The target is a transcriptional regulator of the Fur family, from the Terrabacteria group.

Target sequence: MVMIMSIKLTKQRQEILDLIQASEGHMTADQIHTKLKEGDVSIGIATVYRNLNVLYNEKLINRVRHPELGFIYDKNLHDHYHFRCRECNRIEDVELDYRKELHQLVEEELGCLVLDHDITFEGICKDCLAKSNQK

Starting minibinder: MTEQERSDAFLDLADYMPDRLVEALASDFGMKPGVFFQYIAERLPKSDKALNLLVQTVEAYQREGSVNSPRVQRLRRLHYKEVKKLQ

Predicted starting complex, target first:
Amino acid sequence: MVMIMSIKLTKQRQEILDLIQASEGHMTADQIHTKLKEGDVSIGIATVYRNLNVLYNEKLINRVRHPELGFIYDKNLHDHYHFRCRECNRIEDVELDYRKELHQLVEEELGCLVLDHDITFEGICKDCLAKSNQK
Amino acid sequence: MTEQERSDAFLDLADYMPDRLVEALASDFGMKPGVFFQYIAERLPKSDKALNLLVQTVEAYQREGSVNSPRVQRLRRLHYKEVKKLQ
Repeated sequence: MVMIMSIKLTKQRQEILDLIQASEGHMTADQIHTKLKEGDVSIGIATVYRNLNVLYNEKLINRVRHPELGFIYDKNLHDHYHFRCRECNRIEDVELDYRKELHQLVEEELGCLVLDHDITFEGICKDCLAKSNQK
Repeated sequence: MTEQERSDAFLDLADYMPDRLVEALASDFGMKPGVFFQYIAERLPKSDKALNLLVQTVEAYQREGSVNSPRVQRLRRLHYKEVKKLQ
């Protein structure tokens, strides 16, 4: 039982994590808040946002910046890149290997220590490209 | 206060912001609450004044219970104006 005390997630934070882990897609904070309310979990949006930041900082979830929707949260913890379709706004995982060697290039240029990076590719997804080609 | 300390203080403030207040603040910016929080999180760490106005807004709301009270409305306007000055 002592080990349980050292592995701390609040009840609220665990409920948010469980929802994200059960999801099959990426979700915004607003979508997470809505789904919690649908499941009779009464957590305010500000508290949802705070707990999402804690989960992200603790490396239990990931997030992708979306120019219109804000952060989109993701159960996938691996250092993978993302693709955003400019036509339908769908986010897809990119199975390209994490390019850690980019850290050394930046460190050599700036004399800094790089702790992390991410890349989001933007373009036209397979489905939207197929629709365009139908004309 | 450092930018990191202001960022932490903003996140701590979240437990004192009920949905009705958050919706009003986000509406002042024309944003959904989730977008508003990201927008604010990127800017509040840059300004003691902007953070202090948000704290005062939360405190005024706690005392008065309405987003439409004159004091809360004035603080919402001041907060909006101060944040809009930030990049």

Every structure and outcome here is a computed prediction about the interface, and none is a laboratory measurement.

## Round 1: D19→Y + E42→D

The starting design is the first template. Its D19 hydrogen-bonds to the target's H33 and I45 backbone, while its E42 forms a salt bridge with target R65. The D19→Y + E42→D variant is predicted to be a far weaker binder than the template. No reliable bound pose emerges, and the template stays. Tyrosine probably cannot reproduce the bonds of a compact carboxylate, and aspartate, one carbon shorter than glutamate, may fall short of R65.

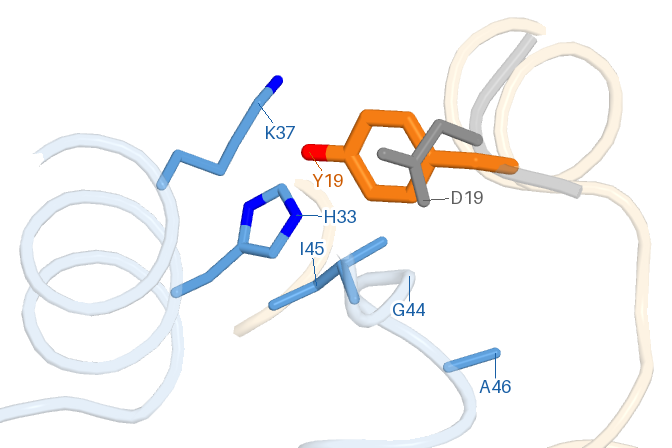
D19→Y is overlaid on the template's pose near target H33, G44 and I45, with the old side chain gray, the new one orange and target residues blue. Here and below, any dashes link polar atoms that lie close in one sampled model; some don't hold up in repeat predictions, and the text doesn't count them.

## Round 2: A14→M + M17→I

Binder A14 rests against target A46 and R50, and the binder's loop residue M17 only grazes A46. With A14→M + M17→I, the binder is expected to hold the target about as well as before, so neither mutation is kept. M14 adds contact with target Y49, while I17 remains marginal. Position 14 appears to have room for a flexible side chain, but extra contact need not bring a gain.

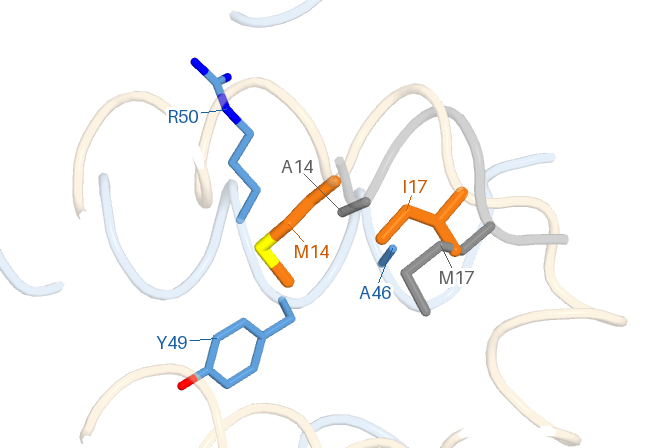
A14→M + M17→I is shown with target A46, Y49 and R50.

## Round 3: A14→Q + G34→K

Binder A14, beside target A46 and R50, now changes along with G34, whose backbone hydrogen-bonds to target D30. As a variant of the template, A14→Q + G34→K is modelled as a much weaker binder, and its position on the target is uncertain. Lysine might seem a natural partner for D30, but the existing bond needs no side chain, and adding one may crowd it. Glutamine could also contribute by bringing a polar group against A46.

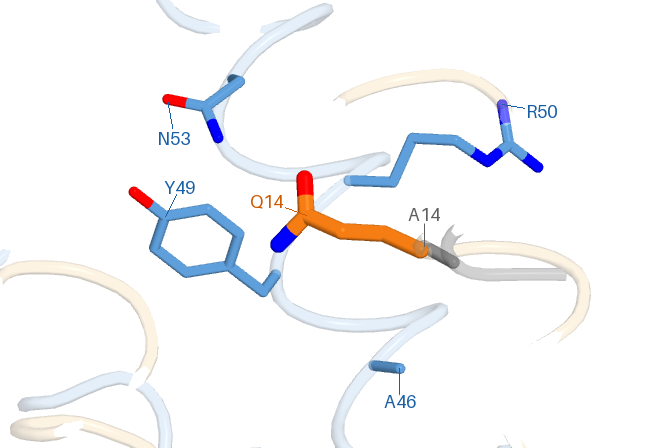
A14→Q is overlaid on the template's pose beside target A46, Y49, R50 and N53.

## Round 4: F10→K + D15→E

In the binder's first helix, F10 brushes target Y49 and D15 makes a salt bridge with target R50. In the F10→K + D15→E variant, the computed interaction is greatly weakened, leaving no dependable contacts to inspect. Glutamate keeps the charge, but its extra length may misplace the carboxylate. Alternatively, trading an aromatic ring for lysine may disturb the binder's own packing.

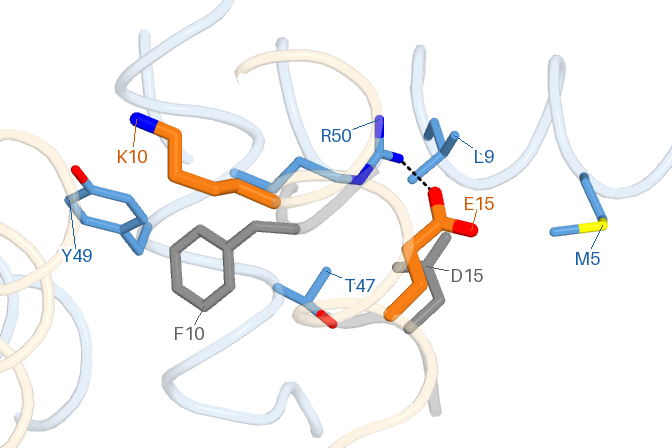
F10→K + D15→E appears with target residues including T47, Y49 and R50.

## Round 5: K32→N + G34→I

Both binder positions face target D30, which K32 touches lightly and G34 engages through its backbone. K32→N + G34→I is predicted to be a large setback, with no well-defined complex. Isoleucine branches right beside the backbone, so it plausibly blocks the close approach of helix 3 to D30, although its effect cannot be separated from that of asparagine.

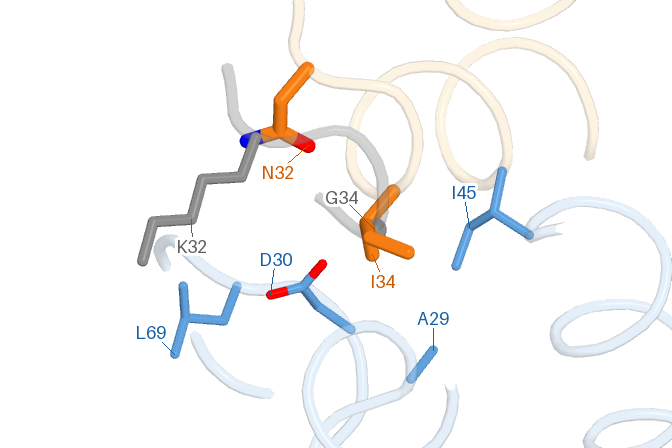
K32→N + G34→I is drawn near target A29, D30, I45 and L69.

## Round 6: L11→V + K32→H

Binder L11 lies against target Y49 and R50, while binder K32 skims target D30. The L11→V + K32→H variant is computed to be a far weaker binder than the template, and it cannot be placed reliably. Valine may be too short to reach Y49 and R50, and it generally suits a helix less well than leucine. The histidine ring could also fit poorly beside D30.

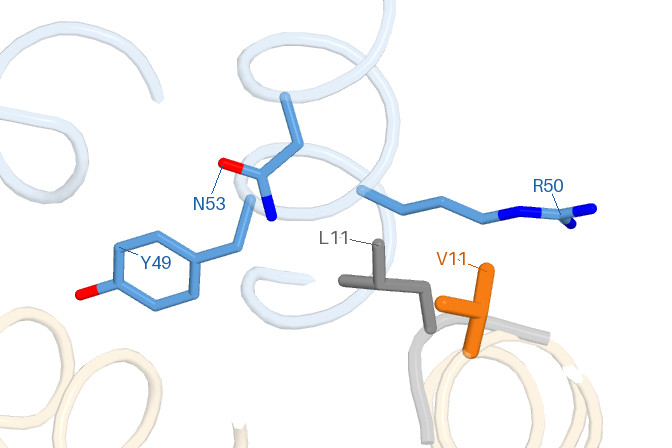
L11→V is shown beside target Y49, R50 and N53.

## Round 7: M17→F + G34→Y

Binder M17 has slight contact with target A46, and binder G34 makes the backbone bond to target D30. With M17→F + G34→Y, the binder is expected to bind less avidly, and the starting design remains the template.

This variant does have a defined pose. F17 settles against A46, while Y34 touches target A29, D30, H33, I45, V48 and Y49 and hydrogen-bonds to the I45 backbone. Elsewhere, binder D12 gains a salt bridge with target R50, and binder D19 leans on I45. However, the backbone bond to D30 and the bond from D19 to H33 both disappear. The added bulk seems to shift the interface, trading well-placed hydrogen bonds for less useful contacts.

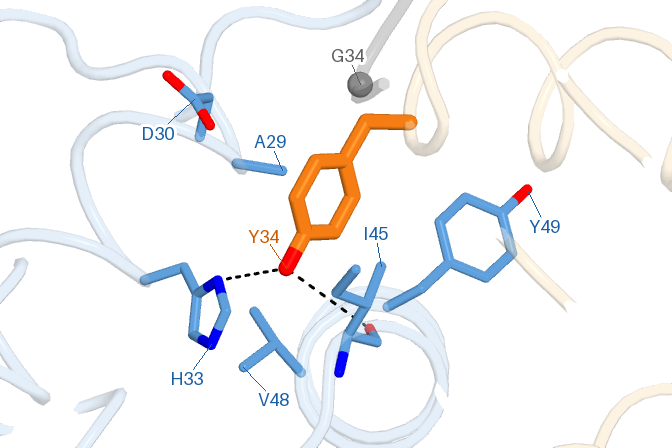
G34→Y is drawn among target A29, D30, H33, I45, V48 and Y49.

## Round 8: A14→I + D19→H

Binder A14 contacts target A46 and R50, and binder D19 bonds to the target's H33 and I45 backbone. As a variant of the template, A14→I + D19→H is a much weaker binder in the prediction, which yields no trustworthy pose. Histidine lacks aspartate's charge and shape, so those hydrogen bonds probably suffer. Isoleucine may also be harder to accommodate at position 14 than the pliable methionine of round 2.

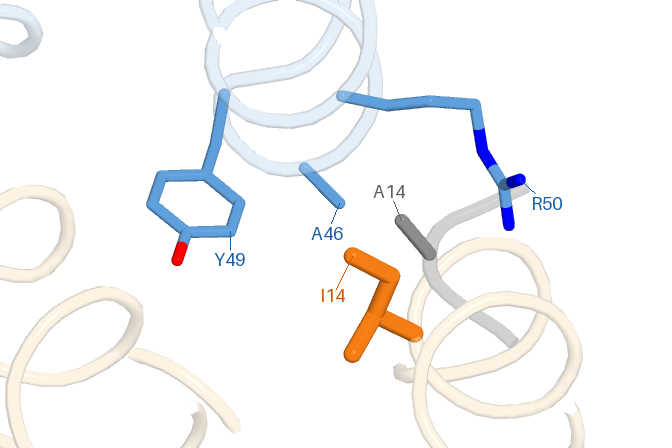
A14→I appears next to target A46, Y49 and R50.

## Round 9: V22→A + F37→R

The binder's V22 and F37 both cover target I45, and F37 extends to target A46 and Y49. In the V22→A + F37→R variant, the modelled interaction is severely weakened, and no clear binding mode remains. Alanine offers less nonpolar surface, while arginine brings a charge that is costly to bury, so both probably suit this hydrophobic patch poorly.

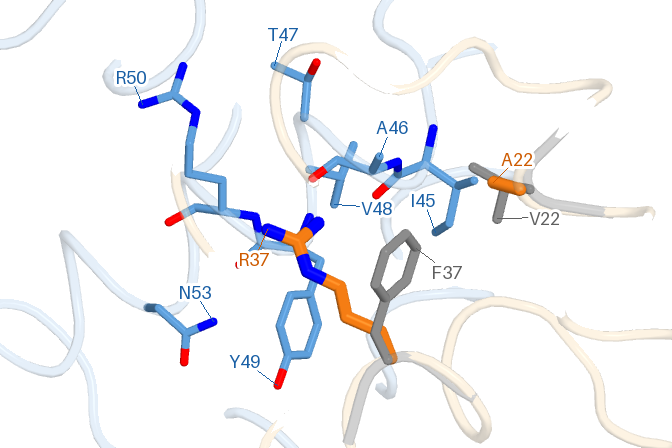
V22→A + F37→R is overlaid on the template's pose near target residues including I45, A46 and Y49.

## Round 10: F37→A + E42→Y

On binder helix 3, F37 sits against target I45, A46 and Y49, and E42 pairs with target R65. F37→A + E42→Y is predicted to be a major setback, without a credible bound arrangement. Alanine would likely leave a gap over the hydrophobic patch, and neutral tyrosine cannot make the salt bridge. Either loss might be enough.

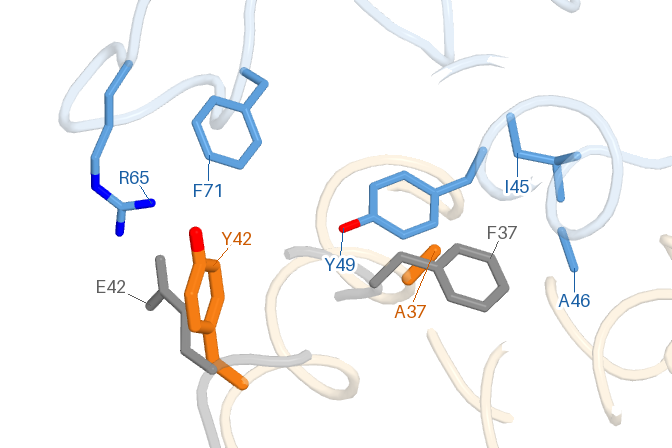
F37→A + E42→Y is shown with target I45, A46, Y49, R65 and F71.

## Round 11: L11→F + K32→T

Binder L11 contacts target Y49 and R50, while binder K32 hardly reaches target D30. The L11→F + K32→T variant is predicted to be a stronger binder than the template, and it becomes the new template.

F11 keeps both of leucine's partners and also reaches target N53, and T32 hydrogen-bonds to D30. An aromatic ring plausibly offers a broader face to the tyrosine and arginine, while threonine holds a hydroxyl near the carboxylate with little flexibility to lose. Because the mutations arrive together, the credit belongs to the pair.

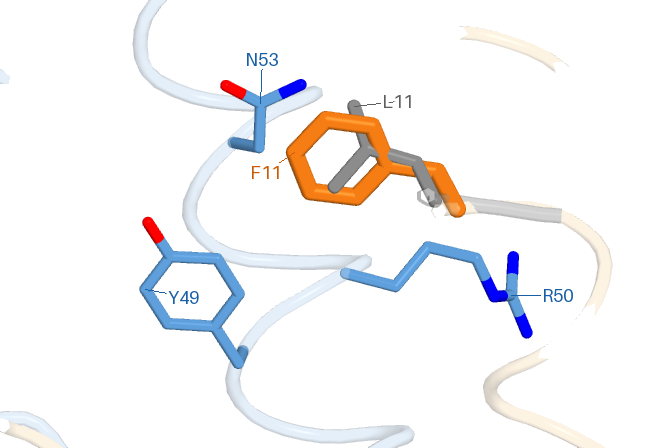
L11→F is shown beside target Y49, R50 and N53.

## Round 12: V22→Y + Q38→T

Binder V22 touches target I45. Binder Q38 lies along target G70 and F71 and hydrogen-bonds to the F71 backbone. With V22→Y + Q38→T, the binder is expected to bind far less avidly, and its placement is unresolved. Threonine is probably too short to span the distance to that target strand, and tyrosine may overfill the space beside I45.

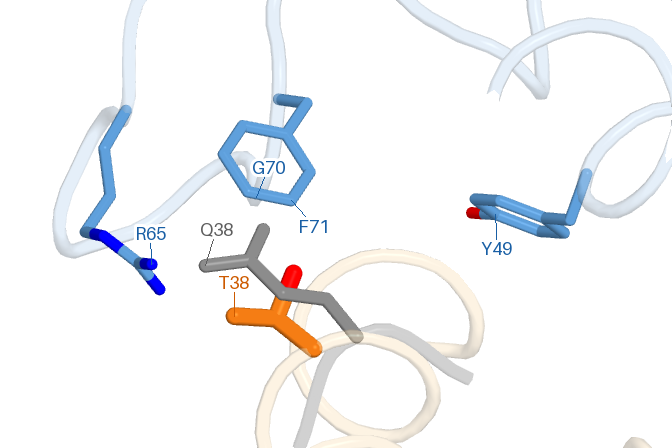
Q38→T is drawn with target Y49, R65, G70 and F71.

## Round 13: P33→V + E42→A

P33, at the start of binder helix 3, rests on target I45, and E42, farther along, bridges to target R65. As a variant of the template, P33→V + E42→A is computed to be a much weaker binder, with no settled pose. Alanine removes the charge pairing, and valine, although nonpolar, may not hold the start of the helix in shape as proline does.

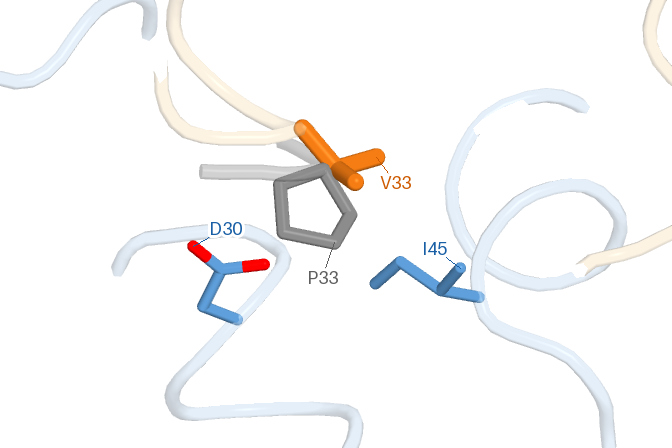
P33→V appears near target D30 and I45.

## Round 14: D19→M + F37→L

In the current template, D19 touches target G44 as well as bonding to H33 and the I45 backbone, and F37 covers target I45, A46 and Y49. In the D19→M + F37→L variant, the predicted interaction is sharply weakened, and the new contacts are too uncertain to read. Leucine preserves hydrophobic character, whereas methionine gives up the carboxylate. Position 19 is therefore the likelier cause, though this pair cannot prove it.

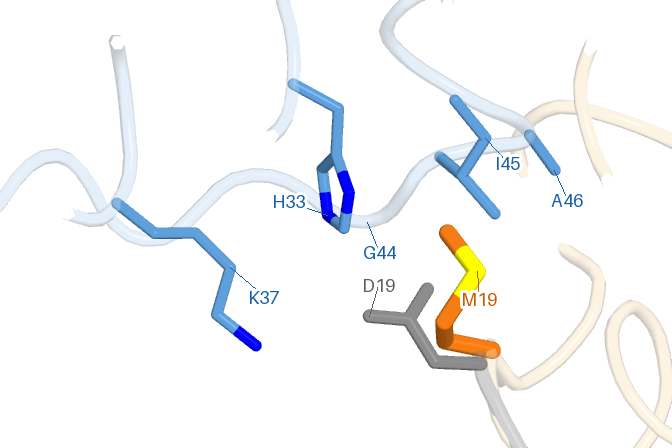
D19→M is overlaid on the template's pose near target H33, G44 and I45.

## Round 15: F11→G + D19→A

Binder F11 spans target Y49, R50 and N53, and binder D19 engages target H33, G44 and I45. F11→G + D19→A is modelled as a severe setback, giving no convincing complex. Trimming both side chains presumably removes aromatic packing and hydrogen bonds at once, and glycine may also loosen helix 1.

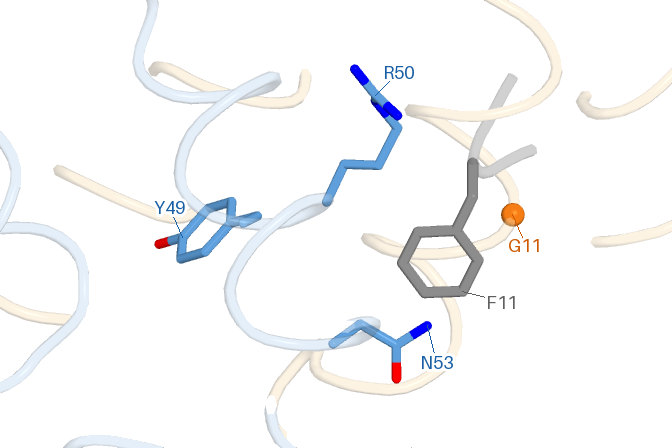
F11→G is drawn beside target Y49, R50 and N53.

## Round 16: D19→E + E42→D

Two binder acids exchange lengths: D19, which bonds to target H33 and the I45 backbone, and E42, which pairs with target R65. The D19→E + E42→D variant is predicted to be a far weaker binder than the template and lacks a reliable pose. Since both charges are preserved, the result suggests that exact reach matters at one or both sites.

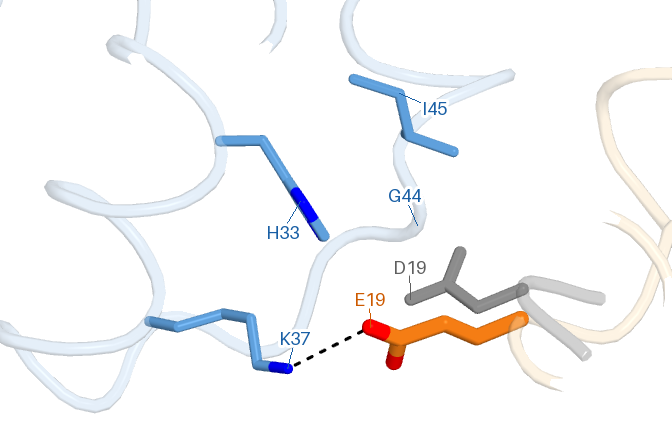
D19→E is shown with target H33, K37, G44 and I45.

## Round 17: E3→A + N52→S

Neither E3 in binder helix 1 nor N52 in binder helix 4 makes lasting contact with the target. With E3→A + N52→S, the binder is expected to bind much as before, and the template is unchanged. The replacements do not engage the target either, which probably explains the tolerance.

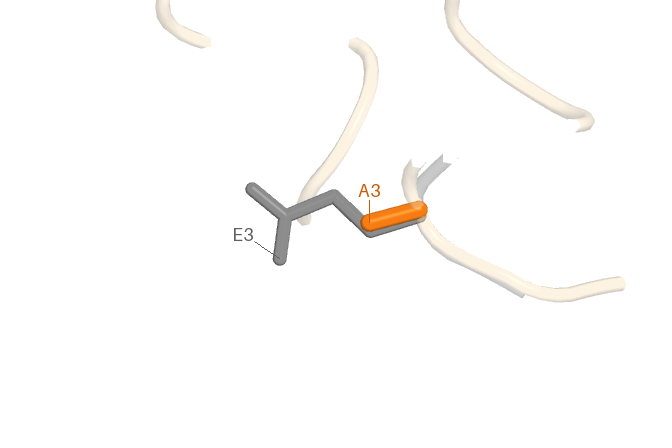
E3→A is shown with no target residue close enough to draw.

## Round 18: F37→L + I40→L

Binder F37 lies on target I45, A46 and Y49, while I40, a turn along the same helix, has no consistent target partner. As a variant of the template, F37→L + I40→L is predicted to be a far stronger binder, and both mutations are carried forward.

L37 touches the same residues as phenylalanine, and L40 stays out of the interface, so the contacts do not explain the gain. The leucines may fit the patch more snugly or seat helix 3 better within the binder. F37→L also appears in round 14, which suggests that the loss there comes from D19→M, or that L37 needs L40 beside it.

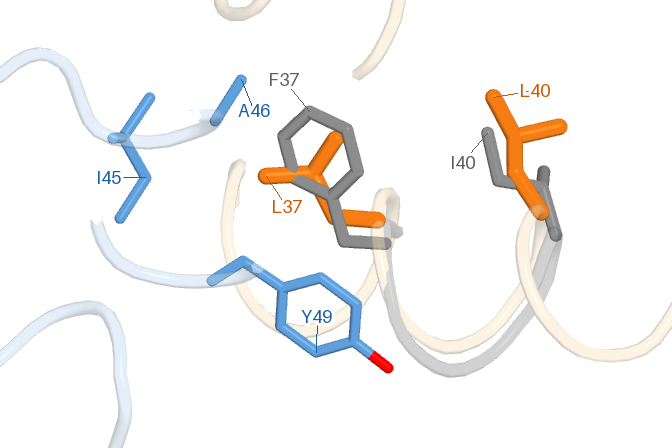
F37→L + I40→L is drawn with target I45, A46 and Y49.

## Round 19: F10→W + A41→I

In this template, F10 has no persistent target contact, and A41 sits against target Y49. In the F10→W + A41→I variant, the computed interaction is greatly weakened, so the template stays. W10 remains off the target and I41 still touches Y49, but binder F11 loses its contact with that tyrosine. One or both larger side chains probably disturb the packing around Y49 at a neighbor's expense.

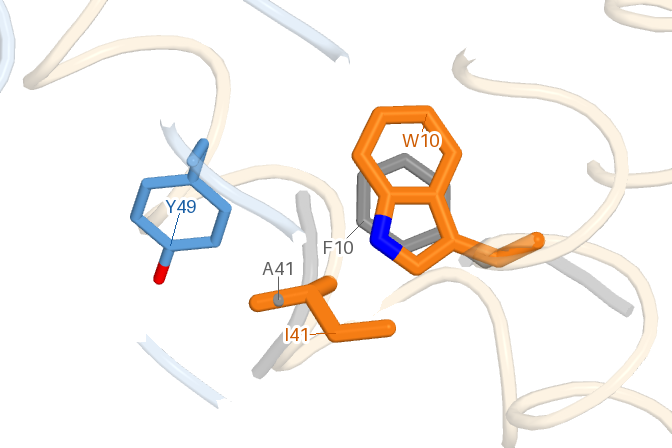
F10→W + A41→I appears with target Y49.

## What the predictions favor

The best design overall comes from round 18. It carries L11→F + K32→T + F37→L + I40→L and is predicted to bind far better than the start.

Final sequence: MTEQERSDAFFDLADYMPDRLVEALASDFGMTPGVFLQYLAERLPKSDKALNLLVQTVEAYQREGSVNSPRVQRLRRLHYKEVKKLQ

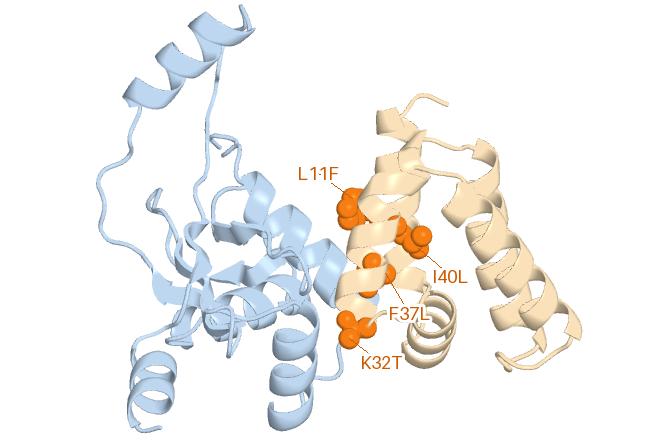
The whole final complex is shown with the target pale blue, the binder pale orange and side chains that differ from the start as orange spheres.

The predictions favor closely fitted nonpolar side chains over the target helix bearing I45, A46 and Y49. The binder's V22, P33 and L37 cover I45, its A14 and L37 meet A46, and its L37 and A41 meet Y49. Aromatic F11 spreads across target Y49, R50 and N53. The support for F11 comes jointly with T32, and that for L37 jointly with L40.

Around this patch, the favored polar groups have a particular reach. Binder D19 bonds to target H33 and the I45 backbone, the binder's T32 and G34 backbone bond to target D30, and binder Q38 reaches the target's F71 backbone, with nearby V35 resting on target L69. The binder's acids D15 and E42 pair with target R50 and R65, respectively.

Because every variant pairs two mutations, warnings about single positions are inferences. Still, all variants that replace binder D19, G34 or E42 are predicted to bind worse, even when charge is conserved. The predictions also argue against charged or tiny residues at 37, shorter ones at 11 or 38, and added bulk at 10 and 41 together. They favor a binder that fills the hydrophobic patch while leaving the surrounding hydrogen bonds and salt bridges intact.